# Reading a nanobody interface with an MBL fold metallo-hydrolase

The starting design is a 125-residue nanobody modelled against an MBL fold metallo-hydrolase from Thermoplasmata. All structures and outcomes here are computed, so every statement about binding is a prediction rather than a measurement.

Starting design: QVQLQESGGGLVQAGGSLRLSCTTSGFTSSTLAISWFRQAPGEEREFVGAIALASGSTYYADSVKGRFTISRDNAKNTFYLQMNSLKTEDTAVYYCAAMVSLGRLDPPRGSTDYWGQGTQVTVSS

Target: MFFYHCSCFIEIFNLILYFVCHGDDNINKEKNFTIVEVKRFLGFAFESNVYLIKADKIAIIDTGTGFYSDSLIKEIGTENIDYIILTHEHFDHCGGVKALKEISNAKVMAHKNASETLEKGLDWSASLFNAVQPKISIDRKLDDSDTIDLGNVILKVIYTPGHSKGSMCLYDEGSKSLFSGDTIFAYGGLGRTDFFGGNREELKKSVRKLASLQVNNLYPGHGEFILNNGQSHIEMALKNLYWL

Folding the sequences together gives this model.
């Protein structure tokens, strides 16, 4: 299936395709379209969603627990992964880093406030799965407003603590896509803050911060993603802060 | 369905000890942990500690580390919160909860977790 438009997309069997019009302002959008692929690997049971961004550089956002790494690697195929970007330090998002690094030379990125926990293997969440939290070297420790340059896609880091100390979102202005980790979910879902590392007031501030964005596409860390209507789901999450 | 019932609350003198019980039934493969929370009058509900069902590993809030211990008796489907060296600040309604999600809450429809009805602990000076 095929179409092209700036920031348009279509889903095929957990595969999300969208077109980004980089460097071709207003003249013939069909002329210089670059196909950018965002593929969601739906998390089984407690696995995080995994997003593969096929831009000029190839990035993976989150990695699941690692328990299903063979299946994940098969679905990714033979791609040369340039970056592994972790939305936060919990095991169900970082547990697959080792397996992905064994098949690639990917550089690992996380928010600076997640990095000590990841490097020292300090997060307790692995215990929930009868596992040991992996020690993960972080090649680039990100700060709020930093950018990750994938060539024809640029991801902006938005620091969004509350679910965990090191939680961040990634925002692509070009397609108005938000990779929200476990801060905001579809249908107004919110990250839990009553678990270790959580902070209720920080989550509220983070959600209000995200509500100032224009969001077409919402790619959360668990559950359903939303295309073309992400703004309404963020507004639902903002309204739901009342009940926290 | 998952059901939890707390018991063992009461009045205790500062410096004393008390053991709470959480009798459970209906756990599924999606149940990750049993957690204890507490809520004092006029305050928000506060995490106390948790035990991971798969590993038996425990985790405690800083305010109770070294004083409180969570354990389990699989034969009785019961979890315990042993509270030692109690302080007046520990006065609260204590809840056990079955944690079924790491990431997500769905207000206003409530938590995805399952909760007991709570048991009162009062620590007198």
């Amino acid at each position: 299936m095929f179409f092209y438009h700036c920031s348009c997309f279509i889903e095929i069997f957990n595969l999300i395709l969208y077109f980004v019009c980089h460097g071709d302002d207003n003249i013939n959008k069909e002329k210089n379209f670059t196909i950018v692929e965002v593929k969601r690997f739906l998390g089984f049971a407690f696995e995080s969603n995994v997003y593969l961004i096929k831009a000029d550089k190839i990035a993976i956002i989150d990695t699941g627990t690692g328990f299903y790494s063979d299946s994940l690697i098969k679905e990714i195929g033979t791609e040369n992964i340039d970056y592994i970007i972790l939305t936060h330090e919990h095991f169900d998002h970082c547990g697959g880093v080792k397996a992905l690094k064994e098949i690639s030379n990917a550089k690992v990125m996380a928010h600076k406030n997640a990095s000590e926990t990841l490097e020292k293997g300090l997060d307790w969440s692995a215990s929930l799965f009868n596992a040991v939290q992996p020690k993960i070297s972080i090649d680039r420790k990100l700060d709020d407003s930093d950018t990750i340059d994938l060539g024809n896609v640029i991801l902006k880091v938005i620091y969004t603590p509350g679910h965990s100390k090191g939680s961040m979102c990634l925002y692509d202005e070009g397609s108005k896509s938000l990779f929200s980790g476990d801060t905001i979910f579809a249908y107004g879902g919110l990250g839990r803050t009553d678990f270790f590392g959580g902070n209720r007031e920080e989550l509220k501030k983070s959600v209000r911060k995200l509500a100032s964005l224009q969001v077409n596409n919402l790619y959360p860390g668990h559950g359903e993603f939303i295309l073309n209507n992400g703004q309404s789901h963020i507004e639902m999450a903002l309204k739901n802060l009342y009940w926290l | 369905q998952v059901q939890l019932q707390e018991s063992g609350g009461g009045l205790v003198q500062a410096g004393g000890s008390l053991r709470l019980s959480c009798t459970t039934s209906g756990f599924t493969s999606s149940t990750l942990a049993i957690s204890w929370f507490r809520q004092a009058p006029g305050e928000e509900r506060e995490f106390v500690g948790a035990i991971a069902l798969a590993s038996g590993s425990t985790y405690y809030a800083d305010s109770v580390k070294g004083r409180f211990t969570i354990s389990r008796d699989n034969a009785k489907n019961t979890f315990y919160l042993q509270m030692n060296s109690l302080k007046t600040e520990d006065t609260a309604v204590y809840y056990c909860a079955a944690m079924v999600s790491l990431g997500r809450l769905d207000p206003p429809r409530g938590s995805t977790d399952y909760w007991g009805q709570g048991t009162q602990v009062t620590v007198s000076s």

Residues are numbered sequentially along each chain, not by an antibody scheme. The binder's CDR2 rests against target Trp124, Ser127 and Leu128. Its CDR3 forms backbone hydrogen bonds with target Leu190 and Arg192 and extends to Trp243. Binder Asp113 and Glu44 make salt bridges with target Arg192 and Arg200, respectively.

Each design is made from, and compared with, the best so far, called the baseline.

## 1. How does T58F in CDR2 fare?

It performs about the same in silico, so the baseline stands. Binder Thr58 only grazes target Trp124, while Phe58 hydrogen-bonds to it through the backbone, which requires no aromatic ring. Packing lost elsewhere, on target Phe46 and Leu190, may offset any gain.

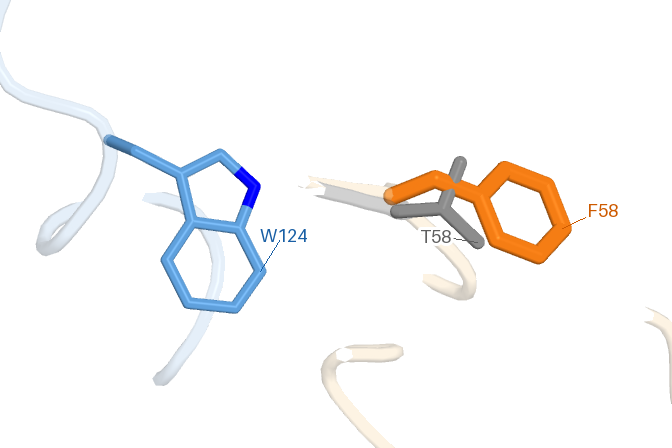
T58F beside target Trp124, with the old side chain gray, the new one orange and target residues blue. Dashes in these pictures mark polar contacts in a single prediction; the discussion ignores those that don't recur across predictions.

## 2. What do L102I and L105V do in CDR3?

They are predicted to stabilize the complex, and both enter the baseline. Binder Ile102 keeps leucine's contacts with target Asp92, Leu128 and Phe129 and adds Phe46 and Phe195. Binder Val105 retains the backbone bond to target Leu190 and now packs against it too. Beta-branched side chains may fit these largely hydrophobic surfaces better, though neither edit can be credited alone.

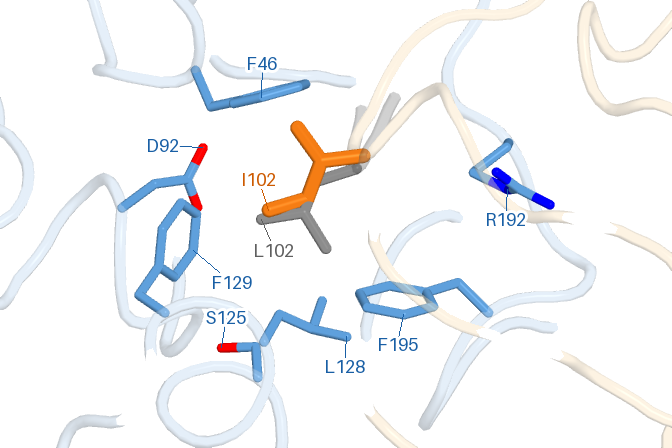
L102I among target Phe46, Leu128, Phe129 and Phe195.

## 3. What follows from M99Y with G103D?

This design underperforms by a wide margin in silico and is dropped. In CDR3, Tyr99 trades methionine's contact with target Leu128 for Arg192. Binder Asp103 keeps glycine's backbone bond and gains a hydrogen bond to target His222, but sits near target Asp92 and Asp182. Charge repulsion is a plausible cause, although the tyrosine may contribute.

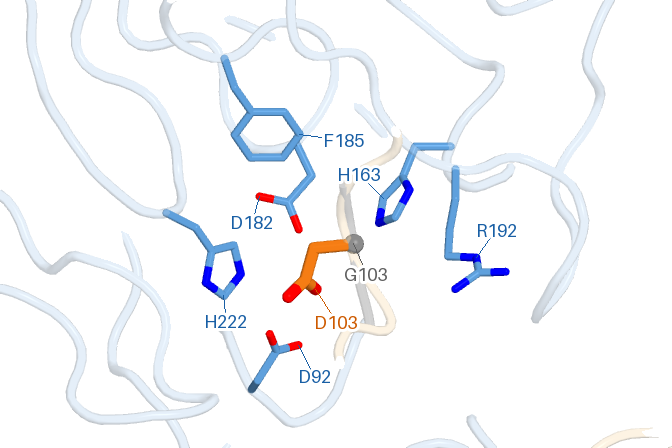
G103D near target Asp92, Asp182 and His222.

## 4. How do Y59W and G103P compare with the baseline?

The pair is predicted to destabilize the complex greatly, and neither is kept. In CDR2, Trp59 holds target Trp124 but exchanges Phe196 for Leu128, while binder Ala52 and Ser57 lose contacts with Trp124. Binder Pro103 retains the backbone bond to target Arg192 and adds packing on Asp182, Phe185 and His222. A disturbed CDR2 or a stiffened CDR3 could outweigh that packing.

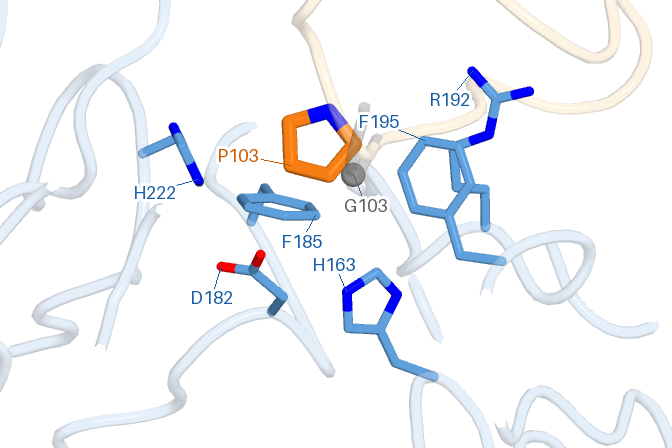
G103P near target Asp182, Phe185 and His222.

## 5. What is the effect of P108I in CDR3?

The design underperforms in silico, so proline stays. Binder Pro108 lies against target Trp243, whereas Ile108 merely brushes target Asn240. Proline rings sit well on aromatic faces, and losing that fit, or proline's restraint on the loop, may explain the result.

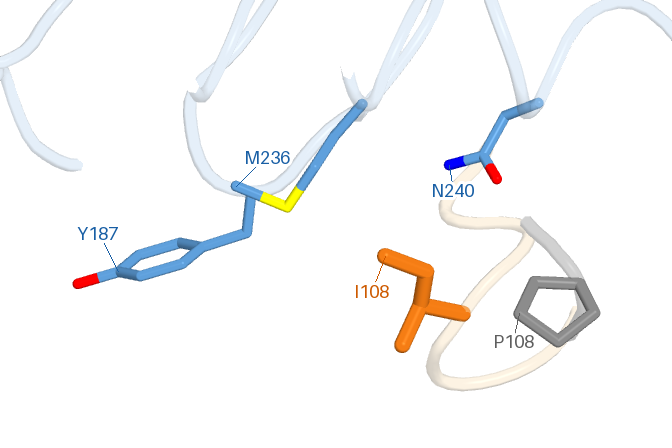
P108I near target Tyr187, Met236 and Asn240, with the old binder laid onto the new pose.

## 6. What does A33Y do in CDR1?

It is predicted to destabilize the complex and is set aside. Binder Ala33 scarcely reaches target Leu128. Tyr33 packs against both Leu128 and Phe195 of the target, but binder Met99 loses its own hold on Phe195. The ring may be displacing a neighbour instead of filling empty space.

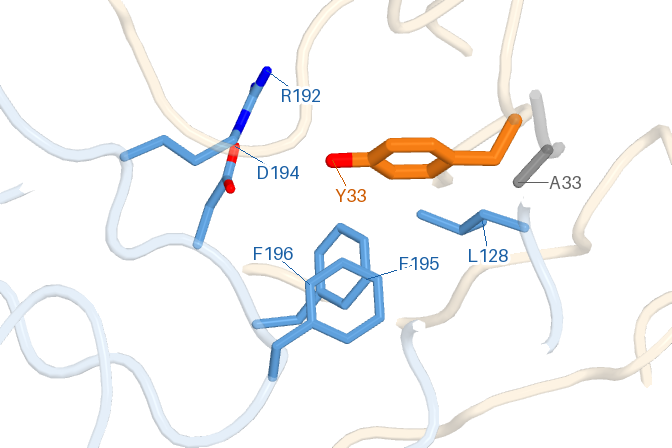
A33Y beside target Leu128 and Phe195.

## 7. How does P107A in CDR3 perform?

It underperforms the baseline in silico and is not carried forward. Binder Pro107 touches target Leu190, Asn240 and Trp243, while Ala107 keeps only Asn240. The smaller side chain probably leaves too much of this hydrophobic patch uncovered.

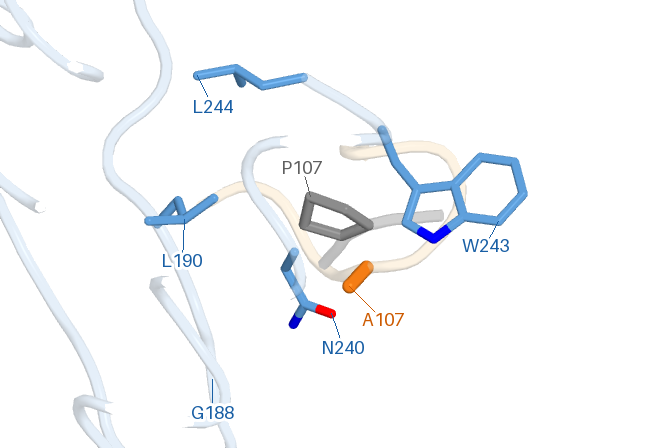
P107A near target Leu190, Asn240 and Trp243.

## 8. What happens with A52K, Y59R and V105T?

Together they are predicted to destabilize the complex severely, and the baseline holds. There, binder Ala52 and Tyr59 both lie against target Trp124, and binder Val105 against target Leu190. The edited binder cannot be placed reliably, so its contacts are unknown. Long, charged side chains may suit the aromatic patch poorly, but no edit is tested alone.

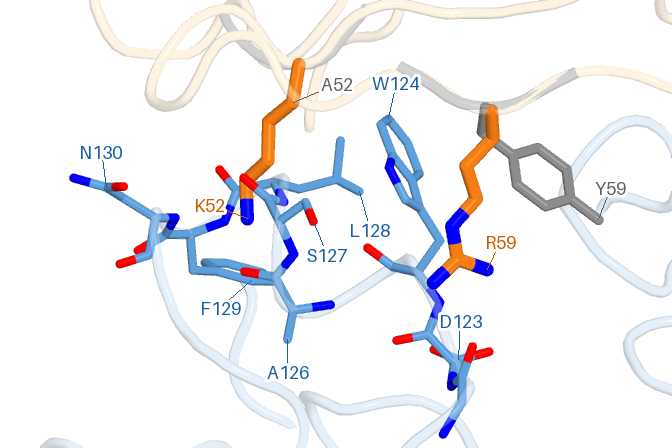
A52K and Y59R near target Trp124, Ser127 and Leu128, with the variant laid onto the earlier design's pose.

## 9. Where do A33M and I102V leave the design?

It underperforms heavily in silico, and both edits are discarded. In the baseline, binder Ala33 sits at the edge of target Leu128, and binder Ile102 nestles among target Phe46, Leu128, Phe129 and Phe195. No dependable pose emerges after the edits. Methionine might crowd the first site, or valine might underfill the second.

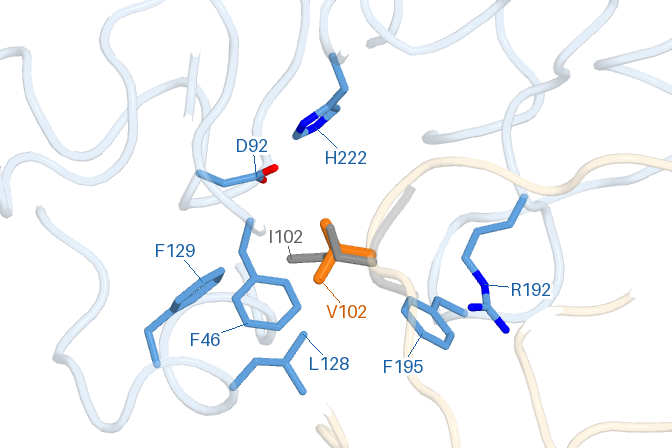
I102V among target Phe46, Leu128, Phe129 and Phe195.

## 10. What does A50I do in CDR2?

This design outperforms in silico and becomes the baseline. Binder Ala50 already touches target Trp124 and Phe196, and Ile50 reaches Phe195 as well. Fuller coverage of this aromatic cluster probably outweighs the packing lost elsewhere, on target Asn130 and Asp92.

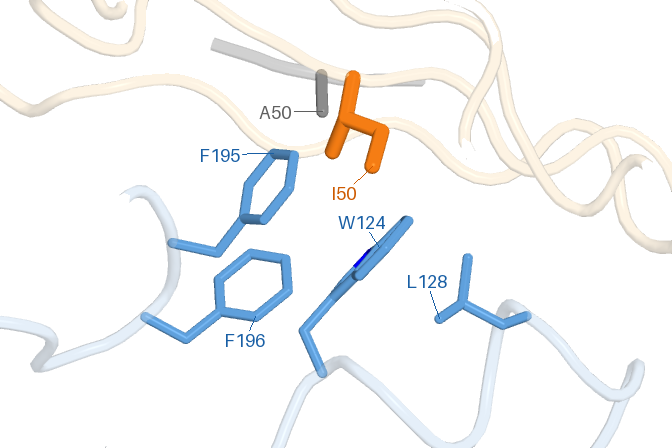
A50I beside target Trp124, Phe195 and Phe196.

## 11. How do Y59L, V105S and P107Y fare together?

Predicted stability is essentially unchanged, and none is adopted. Binder Leu59 preserves tyrosine's contacts with target Trp124 and Phe196. Binder Ser105 keeps valine's contacts and adds a hydrogen bond to the backbone of target Leu190. Binder Tyr107 leaves proline's partners for target Leu244. Gains and losses may cancel.

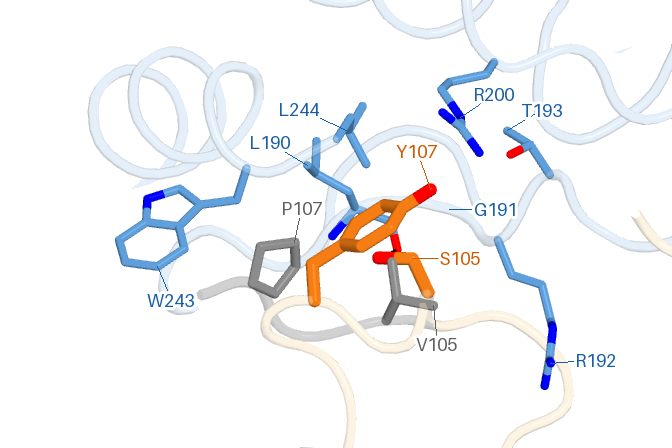
V105S and P107Y near target Leu190, Arg192, Trp243 and Leu244.

## 12. What comes of pairing S55T with D113S?

A large destabilization is predicted, so the baseline remains. In CDR2, Ser55 hydrogen-bonds to the backbone of target Ser127, and in CDR3, Asp113 pairs with target Arg192. Serine cannot replace that salt bridge, which makes D113S a reasonable suspect. However, the new pose is too uncertain to read, and S55T may also matter.

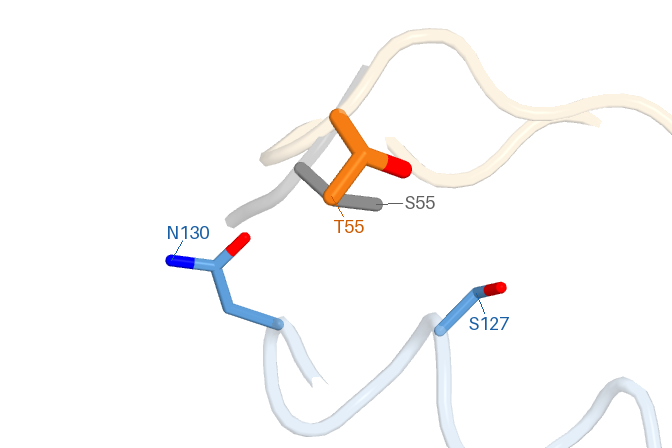
S55T beside target Ser127 and Asn130.

## 13. What is the combined effect of S35R, G103A and R104F?

The edits are predicted to stabilize the complex, and all join the baseline. In CDR1, Arg35 replaces serine's contact with target Phe195 by a salt bridge to Asp194 and a hydrogen bond to its backbone, despite the like charge of target Arg192 nearby.

Binder Ala103 keeps the backbone bond to target Arg192 and adds packing on His222. Binder Phe104 gives up arginine's hydrogen bond to target Ala186, stays against Phe185 and also meets His222. Both charge pairing and ring packing could help, but their shares cannot be separated.

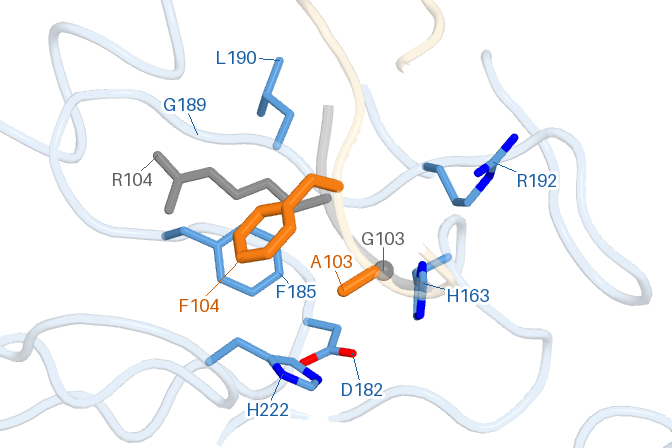
G103A and R104F near target Phe185, Arg192 and His222.

## 14. How does G110M in CDR3 perform?

It roughly matches the baseline in silico, and glycine stays. Binder Gly110 hardly meets target Trp243, whereas Met110 packs against Trp243 and Leu244. Other contacts appear too, while binder Phe104 loses target His222. The contacts do not explain why the extra packing brings no gain.

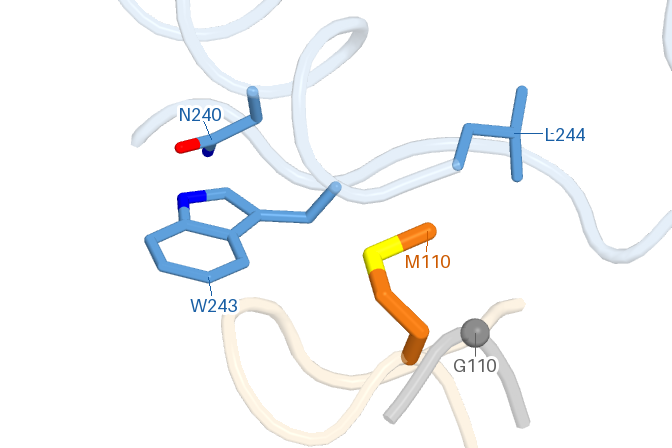
G110M near target Asn240, Trp243 and Leu244.

## 15. What happens with T58S?

The design is about level in silico and is not adopted. Threonine and serine at this CDR2 position both just skim target Trp124. Taken with T58F, this suggests that the side chain contributes little.

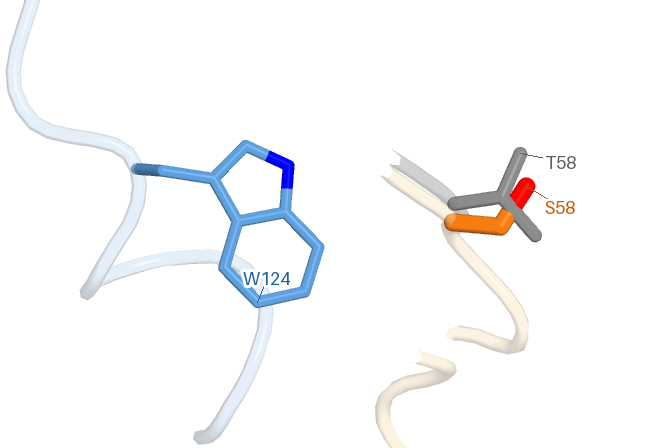
T58S beside target Trp124.

## 16. How does A33W fare?

It is predicted to destabilize the complex sharply, so alanine remains. Binder Ala33 lightly touches target Leu128, and the tryptophan design yields no trustworthy pose. Limited room would fit the results with tyrosine, methionine and tryptophan alike.

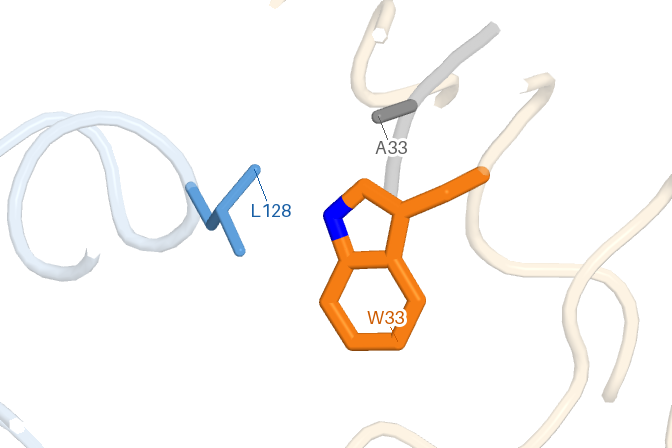
A33W beside target Leu128.

## 17. What do R35K and S111N do together?

The design underperforms greatly in silico and is dropped. Binder Lys35 keeps the salt bridge to target Asp194 but lacks arginine's bond to its backbone, and packing shifts elsewhere. Binder position 111 has no lasting target contact before or after. Arginine's broader hydrogen bonding may matter beyond its charge, though Asn111 could also alter the shape of CDR3.

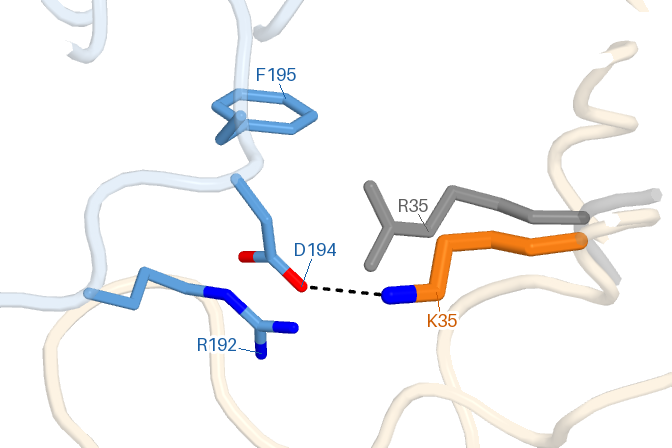
R35K near target Arg192, Asp194 and Phe195.

## What this target wants from a binder

Design 13 is the best overall and far outperforms the start in silico. It carries S35R, A50I, L102I, G103A, R104F and L105V, and its interface is modelled with confidence.

Final design: QVQLQESGGGLVQAGGSLRLSCTTSGFTSSTLAIRWFRQAPGEEREFVGIIALASGSTYYADSVKGRFTISRDNAKNTFYLQMNSLKTEDTAVYYCAAMVSIAFVDPPRGSTDYWGQGTQVTVSS

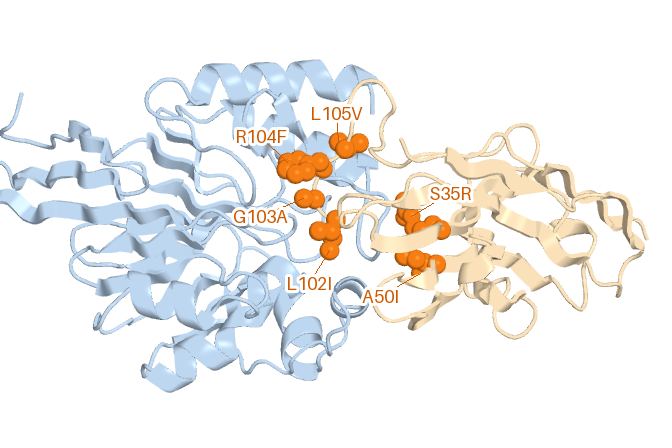
The final complex, with the target pale blue, the binder pale orange and side chains that differ from the start as orange spheres.

The predictions favor a CDR3 whose backbone at positions 103 and 105 bonds to target Arg192 and Leu190, surrounded by well-fitted hydrophobic side chains. Binder Ile102 meets target Leu128 and Phe129, binder Ala103 and Phe104 cover target His222 and Phe185, and binder Val105 lies on target Leu190. Prolines at binder positions 107 and 108 fare better than their single replacements. In CDR2, Ile50, Ala52 and Tyr59 supply uncharged packing around target Trp124.

Among polar contacts, the predictions favor keeping binder Arg35 opposite target Asp194 and binder Asp113 opposite target Arg192, though that evidence comes from combined edits.

They most clearly disfavor bulk at binder position 33. Less certainly, they argue against aspartate or proline at 103 and positive charges at 52 and 59. Edits at 58 and 110 bring no predicted benefit.